# A Nanobody Against an Archaeal Exosome Subunit

A glutamate in a surface loop, flanked by a phenylalanine and an aspartate, marked the centre of the site studied here. The target was an archaeal exosome subunit, or possibly one domain of it, and the binder was a 113-residue nanobody. Nothing was measured: all structures and outcomes were computed predictions.

Target sequence: MANQLEVTIELILHATEDTKKIFDPIFELFNIEEEEFIMEKTLGHYGNTILLARATLVKKRAGEFVKKLAASISKVQMNELIENIDMYFEDTLLFLRIGKNEIVRKEVSLQQDNAIKIKIKMPIYKRDQISRKYIELLTV

Starting nanobody: QVQLQESGGGLVQAGGSLRLSCAASGNTISGYVMGWYRQAPGKEREFVAAIGTLGRTKYADSVKGRFTISRDNAKNTVYLQMNSLKPEDTAVYYCASLFSDYWGQGTQVTVSS

This is the structural model for those sequences.
């Protein structure tokens, strides 16, 4: 089951940010080390330097991450997500965004802006099963 | 790859209506969460509306009740019906996929008083 699951976690860091303020909570909440993120230096919208941090979890670790994530989201936001799941998937990929400021405070909250991007992939063979499969993933 | 082309922008008086179209080519967009964004001069780009893969819609508070997003998957096209337009709606409107980073070139909407 989880051996086919893949999770990509991506966030943007400004060059002057204290990275411990974001990565320490990420480790506490999800058991992911800062060293597991691959850092890529790039240019932002105004030509300023930013770091793109990306980690990929597979199989058992991906499943553990999704379990911790789902358990940490409030019941209100989880209900909204489940009821509107088709607003969060493209093809067979599920896209979630959690607030970076909230993570700094060791809280998990679905947010659109200033967010850590989470992409979840699992094998789904029939298009009409996508909603059911992701709802099942998020509620077990 | 998906290519997005907006049309339907122009000059309209306050209280008027416009319908924007976003034609996609290169691949079907039926599997994408599609949306409209806008950017006024000197302001950050802001979310306007989105439509999910099964047709559920979401709107920014500033346009709710006045704008309607829709899609016609057979024509590979997304629409934005804009009613009761205000000068504050003046912006370049962009069609985009919400998660796959496909963007159109934008179409200008100018609302005069």
């Amino acid at each position: 089951m989880a051996n086919q699951l893949e999770v990509t976690i991506e966030l943007i860091l400004h060059a002057t940010e204290d990275t411990k303020k974001i990565f320490d909570p990420i480790f506490e909440l999800f058991n992911i080390e800062e060293e597991e993120f691959i850092m890529e230096k790039t240019l932002g919208h105004y030509g300023n330097t930013i770091l793109l941090a990306r980690a990929t979890l597979v199989k058992k670790r991906a499943g553990e991450f999704v379990k911790k994530l789902a358990a940490s989201i409030s019941k209100v936001q989880m209900n909204e997500l489940i009821e509107n799941i088709d607003m969060y998937f493209e093809d067979t990929l599920l896209f979630l965004r959690i607030g970076k400021n909230e993570i700094v405070r060791k809280e998990v909250s679905l947010q659109q802006d200033n967010a850590i991007k989470i992409k979840i992939k699992m094998p789904i063979y029939k298009r009409d099963q996508i909603s059911r499969k992701y709802i099942e993933l998020l509620t077990v | 790859q998906v290519q997005l082309q907006e049309s339907g922008g122009g000059l309209v008086q306050a209280g008027g209506s416009l319908r924007l179209s976003c034609a996609a080519s290169g691949n079907t967009i039926s599997g994408y969460v599609m949306g409209w964004y806008r950017q006024a001069p000197g302001k950050e780009r802001e979310f306007v509306a989105a439509i999910g893969t099964l047709g559920r819609t979401k709107y920014a508070d500033s346009v709710k009740g006045r704008f309607t997003i829709s899609r016609d998957n057979a024509k590979n096209t997304v629409y934005l019906q804009m009613n009761s337009l205000k000068p504050e709606d003046t912006a370049v409107y962009y069609c985009a996929s919400l998660f796959s980073d496909y963007w159109g070139q934008g179409t200008q909407v100018t609302v005069s008083s």

Numbering ran sequentially along each chain, without an antibody scheme. Every swap was made in the binder, and each mutant was compared with the parent, the best design up to that point.

## CDR3 and the central loop

The first mutant carried p.Ser30Gln and p.Phe99Tyr. The binder's Ser30 had grazed target Arg127, while Phe99 had rested against target Tyr88, Glu90 and Phe95, with a backbone hydrogen bond to Glu90. With these swaps, predicted affinity climbed, and the mutant became the parent. Tyr99 kept those contacts, reached target Arg97 and hydrogen-bonded to the Met87 backbone, presumably through its hydroxyl. Gln30 settled against Arg127, so either swap could have contributed.

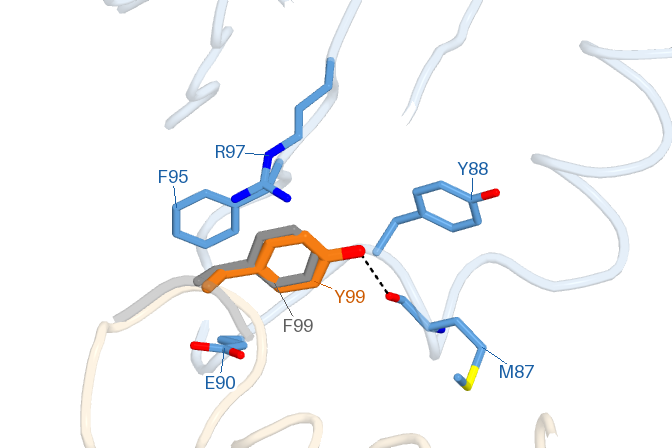
Close-up of p.Phe99Tyr with target Met87, Tyr88, Glu90, Phe95 and Arg97, showing the old side chain in gray, the new in orange and the target in blue. These views use one predicted model apiece and draw its polar contacts as dashes; the text counts only contacts that most of the models share.

Next came p.Tyr32Phe, p.Arg56Lys, p.Leu98Phe and p.Tyr99Leu. Target Glu90 had touched Tyr32, the Leu98 backbone and Tyr99, while Arg56 had formed a salt bridge with target Asp86. In predicted binding, the parent held a large advantage and was retained. Phe32 still touched Glu90, but Lys56 lacked the salt bridge and the Phe98 backbone switched to target Arg97. Leu99 lost the hydrogen bonds to Met87 and Glu90, perhaps loosening the centre of the interface.

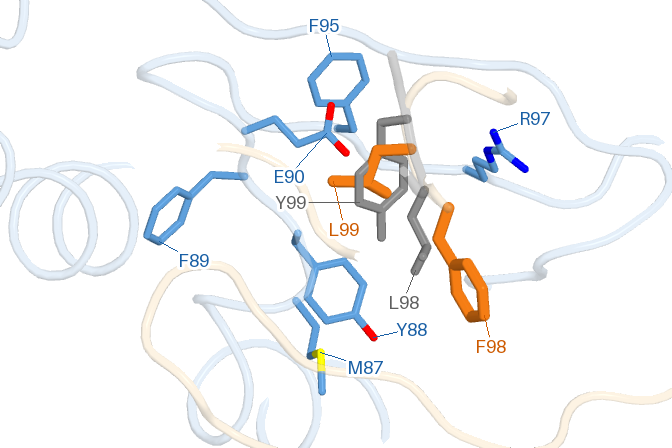
Swaps p.Tyr99Leu and p.Leu98Phe beside target Met87, Tyr88, Glu90, Phe95 and Arg97.

Binding was then evaluated for p.Gly52Leu with p.Tyr99Asp, replacing a glycine that skimmed target Asp86 and Met87 and the tyrosine beside Glu90. The pair badly hurt predicted binding and was dropped. No reliable placement emerged. Leucine may have crowded CDR2, or aspartate may have been repelled by Glu90.

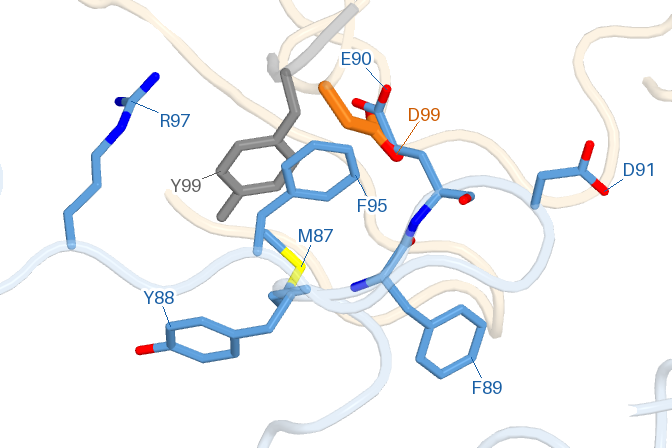
The p.Tyr99Asp mutant laid onto the parent's pose, near target Tyr88, Glu90 and Phe95.

## CDR1, CDR2 and the two aspartates

Another mutant combined p.Gly31Leu and p.Arg56Lys. Gly31 had shared a backbone hydrogen bond with target Asp91, and Arg56 had engaged target Glu83, Asn84, Asp86 and Met87. The swaps strengthened predicted binding and were carried forward. Leu31 kept its bond and added side-chain contact with Asp91 and target Arg127. Lys56 gave up the salt bridge, but its backbone, like those of binder Thr53 and Gly55, gained a hydrogen bond to Asp86. Backbone NH groups suit a carboxylate, which may have compensated.

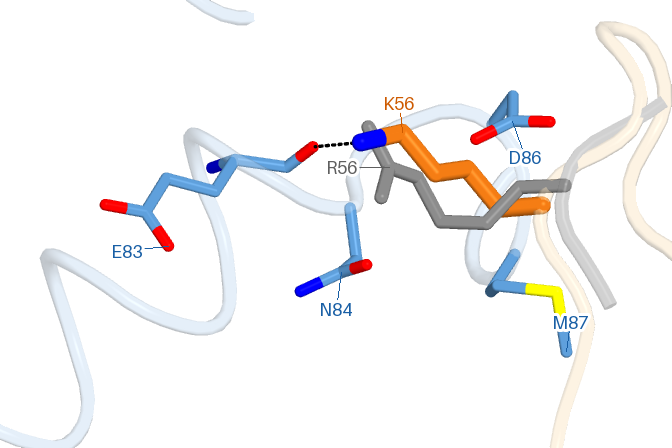
Swap p.Arg56Lys with target Glu83, Asn84, Asp86 and Met87.

The swaps p.Leu31Thr, p.Tyr32Lys, p.Leu54Glu and p.Leu98Lys followed. Leu31 had touched target Asp91 and Arg127, Tyr32 and Leu98 had met Glu90, and Leu54 had lain against Asp86. This mutant plausibly bound better, according to the prediction, and became the parent. Thr31 added a hydrogen bond to Asp91, and Lys32 formed a salt bridge with it. Glu54 reached target Phe89 and hydrogen-bonded to Ser131, despite lying near the like-charged Asp86. Lys98 made only glancing contact. The new polar pairings probably outweighed the repulsion, though no swap was isolated.

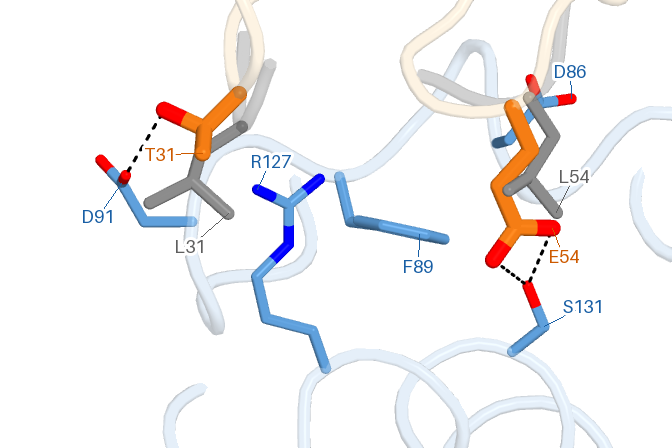
Swaps p.Leu31Thr and p.Leu54Glu among target Asp86, Phe89, Asp91, Arg127 and Ser131.

CDR2 then received p.Ile51Val, p.Gly52Lys, p.Gly55Phe and p.Lys56Met. Ile51 and Gly52 had brushed target Met87, while Gly55 and Lys56 had bonded to Asp86 through their backbones. Relative to the parent, predicted affinity was greatly lowered, and the set was discarded. Lys52 bonded to the backbones of target Asp86 and Phe89, but Phe55 had no stable partner and Met56 lost its hydrogen bonds. The binder shifted, and CDR1 lost its bonds to Asp91, suggesting that the bulkier loop could not sit as before.

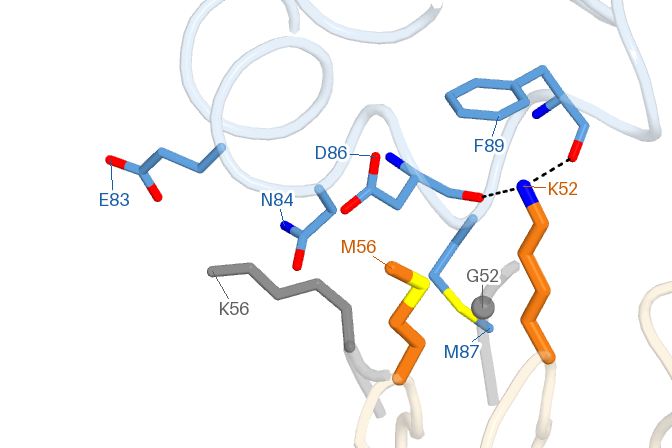
Swaps p.Lys56Met and p.Gly52Lys near target Glu83, Asp86, Met87 and Phe89.

A further mutant carried p.Gly52Ala, p.Glu54Gln, p.Lys56Arg and p.Ser97Asp. The old CDR2 residues had surrounded target Asp86, and binder Ser97 had grazed Glu90. Where these swaps were made, predicted affinity fell steeply, so the parent stayed. Ala52 pressed against Asp86 and Met87, and Arg56 regained its salt bridge, but binder Thr53 lost its hydrogen bonds to Asp86 and Gln54 made only faint contact. Asp97 also put negative charge beside Glu90. A disturbed loop and repulsion could both have contributed.

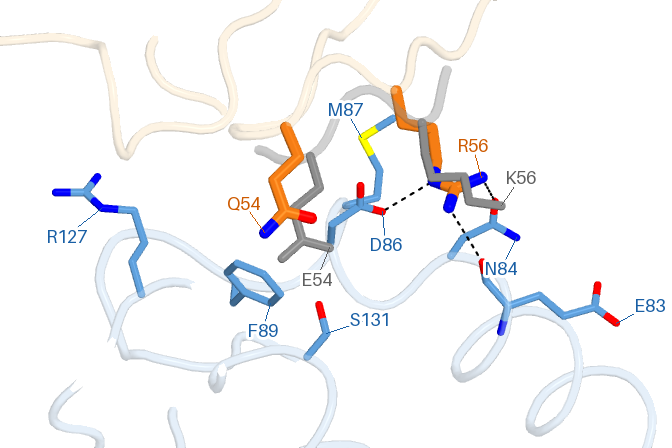
Swaps p.Lys56Arg and p.Glu54Gln with target Glu83, Asp86, Met87, Phe89 and Ser131.

## The stretch from Asp86 to Phe95

The pair p.Lys32Arg and p.Tyr99Val replaced the salt-bridge partner of target Asp91 and the ring against Tyr88, Glu90 and Phe95. The predicted advantage went heavily to the parent, which was kept. Arg32 bridged to Glu90 instead of Asp91. Val99 lost Tyr88 and its hydrogen bonds, probably being too short to span the patch.

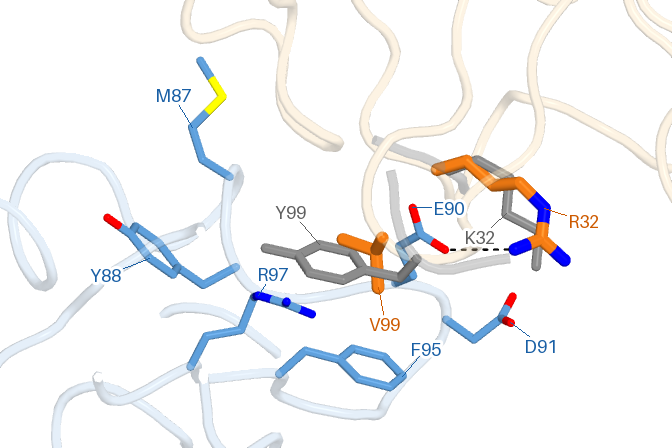
Swaps p.Tyr99Val and p.Lys32Arg beside target Tyr88, Glu90, Asp91 and Phe95.

Binding was next evaluated for p.Lys56Arg with p.Tyr99Phe. Lys56 had contacted target Glu83, Asp86 and Met87, and Tyr99 had bonded to the Met87 backbone. These reversions hurt predicted binding and were not kept. Arg56 reproduced the lysine's contacts, whereas Phe99 preserved the ring contacts but lost the bond to Met87. The missing hydroxyl was therefore the likelier cause.

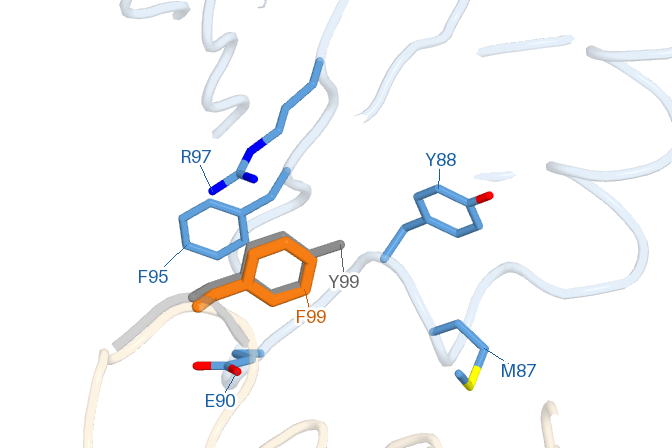
Swap p.Tyr99Phe with target Met87, Tyr88, Glu90 and Phe95.

In the mutant with p.Val33Leu and p.Glu54Ile, the old valine had touched target Met87 and Glu90, and the glutamate had reached Phe89 and Ser131. The swaps greatly weakened predicted binding and were abandoned. Leu33 retained only Met87, Ile54 retained only Asp86, and binder Thr53 lost its bonds to the Asp86 backbone. The longer leucine may have fitted poorly, while isoleucine had no polar group for Ser131.

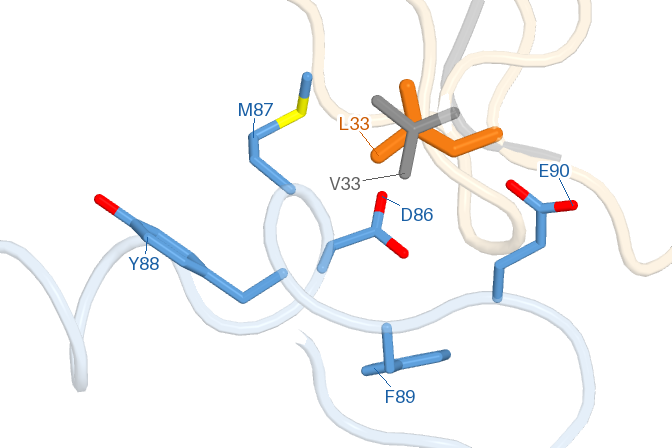
Swap p.Val33Leu against target Met87, Phe89 and Glu90.

Then came p.Gly55Met, p.Lys58Asn, p.Tyr99Ser and p.Ser100Lys. Gly55 had bonded to target Asp86, Lys58 had skimmed Met87, and both Tyr99 and Ser100 had bonded to Glu90. The prediction suggested far poorer binding, and the parent remained. The complex was too uncertain for contacts to explain this, although removing the ring and the glycine could have unsettled both loops.

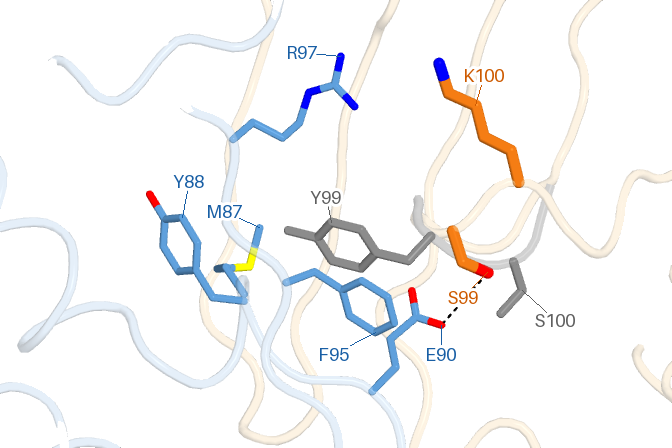
Swaps p.Tyr99Ser and p.Ser100Lys near target Met87, Tyr88, Glu90 and Phe95.

The swaps p.Gly52His and p.Thr53His altered adjacent residues facing target Asp86, where Thr53 had made hydrogen bonds while touching Phe89. Predicted affinity was sharply lowered relative to the parent, and neither was retained. No dependable binding mode was found, perhaps because the rings could not fit so close to the target's backbone.

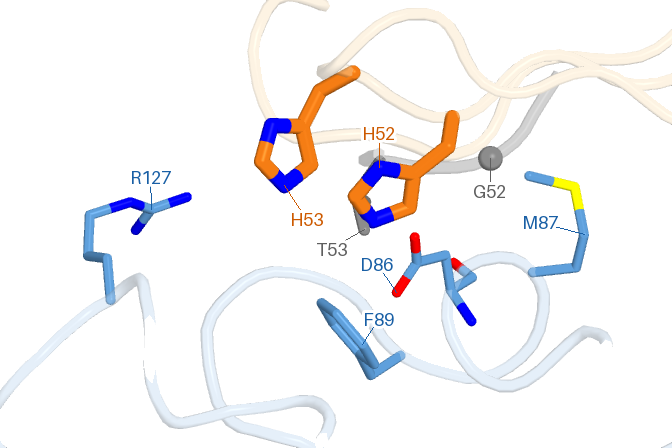
Swaps p.Thr53His and p.Gly52His beside target Asp86, Met87 and Phe89.

Another mutant paired p.Gln30Thr with p.Tyr99Trp. Gln30 by then only grazed target Arg127, and Tyr99 still covered Tyr88, Glu90 and Phe95. Where these swaps were made, predicted affinity was roughly preserved, and the parent was left in place. Thr30 remained peripheral. Trp99 kept the tyrosine's contacts, including the Met87 bond, and reached target Arg97. Its indole NH probably stood in for the hydroxyl.

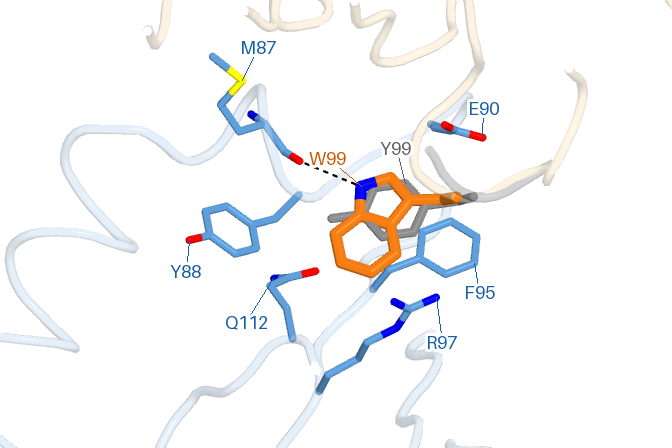
Swap p.Tyr99Trp with target Met87, Tyr88, Glu90, Phe95 and Arg97.

The pair p.Val33Trp and p.Ser100Asn changed two hydrogen-bond partners of target Glu90, the valine also touching Met87. The parent had a wide predicted advantage and was retained. The mutant could not be placed with confidence. Tryptophan was plausibly too large for the valine's space, though the asparagine was not tested alone.

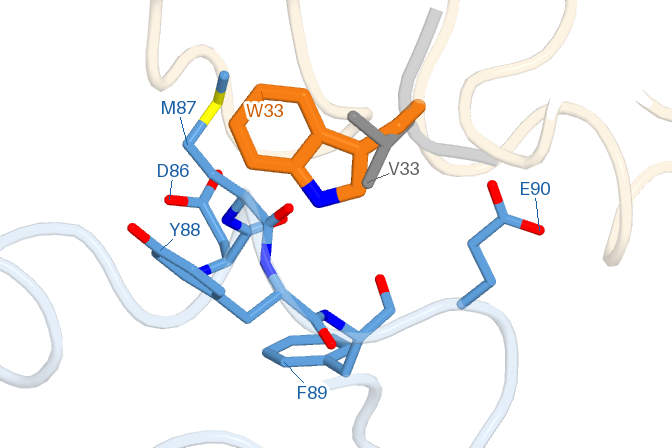
The p.Val33Trp mutant laid onto the parent's pose, near target Met87, Phe89 and Glu90.

## The flanks at Asp91 and Ser131

Binding was evaluated for p.Thr31Asn, p.Lys32Met, p.Glu54Phe and p.Tyr99Phe. Thr31 and Lys32 had held target Asp91, Glu54 had bonded to Ser131, and Tyr99 to Met87. The set severely hurt predicted binding and was dropped. No trustworthy complex emerged, possibly because polar anchors were removed from all three loops at once.

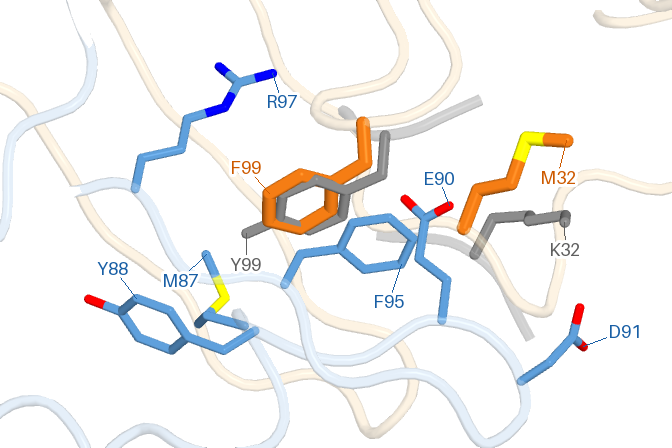
Swaps p.Tyr99Phe and p.Lys32Met near target Met87, Tyr88, Glu90 and Asp91.

The swaps p.Lys32Phe and p.Glu54Leu replaced the charged partners of target Asp91 and Ser131. They greatly weakened predicted binding, leaving the parent unchanged. Phe32 still touched Glu90, and Leu54 touched Asp86 and Phe89, but the salt bridge and the Ser131 bond vanished. Hydrophobic contact apparently could not replace those pairings.

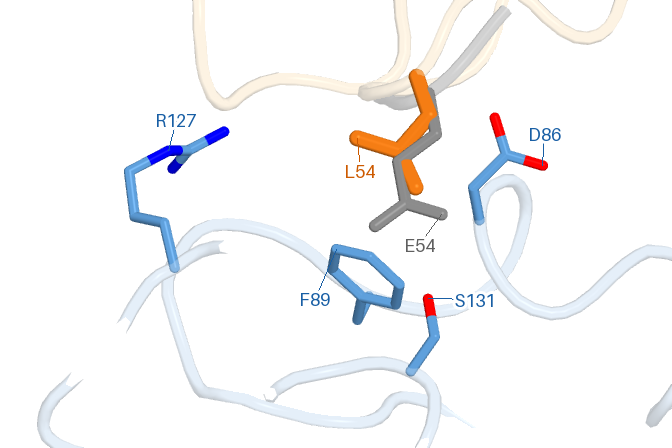
Swap p.Glu54Leu with target Asp86, Phe89 and Ser131.

The pair p.Glu54Asp and p.Lys98Arg conserved charge. Glu54 had reached target Phe89 and Ser131, while Lys98 had only brushed Met87, Glu90, Arg97 and Gln112. By the prediction, this mutant plausibly bound worse, and it was not adopted. Arg98 remained marginal, but Asp54 lost both Phe89 and Ser131, suggesting that side-chain length mattered.

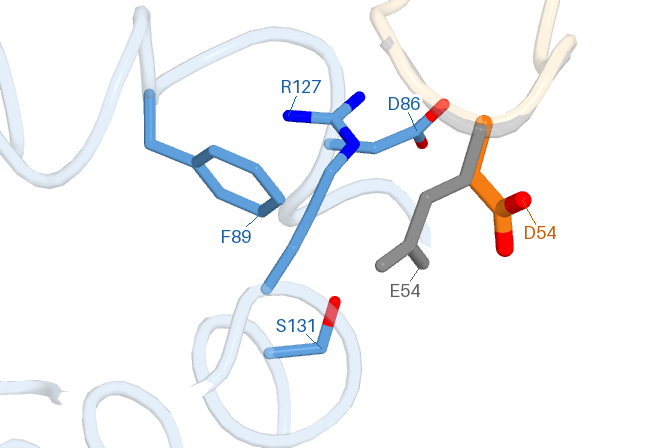
Swap p.Glu54Asp with target Asp86, Phe89 and Ser131.

## The whole interface

The best design was the fifth mutant, with a confidently modelled interface and far better predicted binding than the start. Its net changes were p.Ser30Gln, p.Gly31Thr, p.Tyr32Lys, p.Leu54Glu, p.Arg56Lys, p.Leu98Lys and p.Phe99Tyr.

Final nanobody: QVQLQESGGGLVQAGGSLRLSCAASGNTIQTKVMGWYRQAPGKEREFVAAIGTEGKTKYADSVKGRFTISRDNAKNTVYLQMNSLKPEDTAVYYCASKYSDYWGQGTQVTVSS

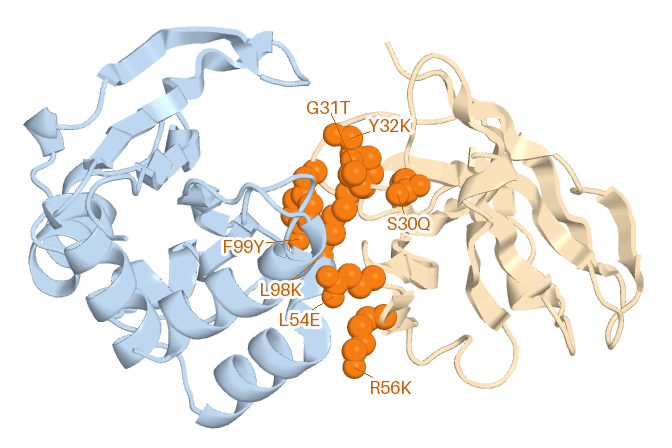
The final complex, with the target in pale blue, the binder in pale orange and side chains that differ from the start as orange spheres.

The predictions favored a binder that answered the target's Asp86, Glu90 and Asp91 with well-placed polar groups. In CDR1, that meant Thr31 and Lys32 for Asp91, with a compact Val33 against Met87 and Glu90. In CDR2, it meant glycines at 52 and 55, with Thr53 and Lys56 helping to hold Asp86, and a glutamate at 54 long enough to reach target Ser131. In CDR3, it meant Ser100 bonded to Glu90 and an aromatic hydrogen-bond donor at 99, tyrosine or tryptophan, covering target Tyr88 and Phe95 and bonding to the Met87 backbone.

The predictions disfavored added bulk at binder positions 33, 52, 53 and 55, non-aromatic residues at 99, new negative charge beside Glu90, and hydrophobic replacements for Lys32 and Glu54. Because the swaps always came in groups, each preference remained an inference.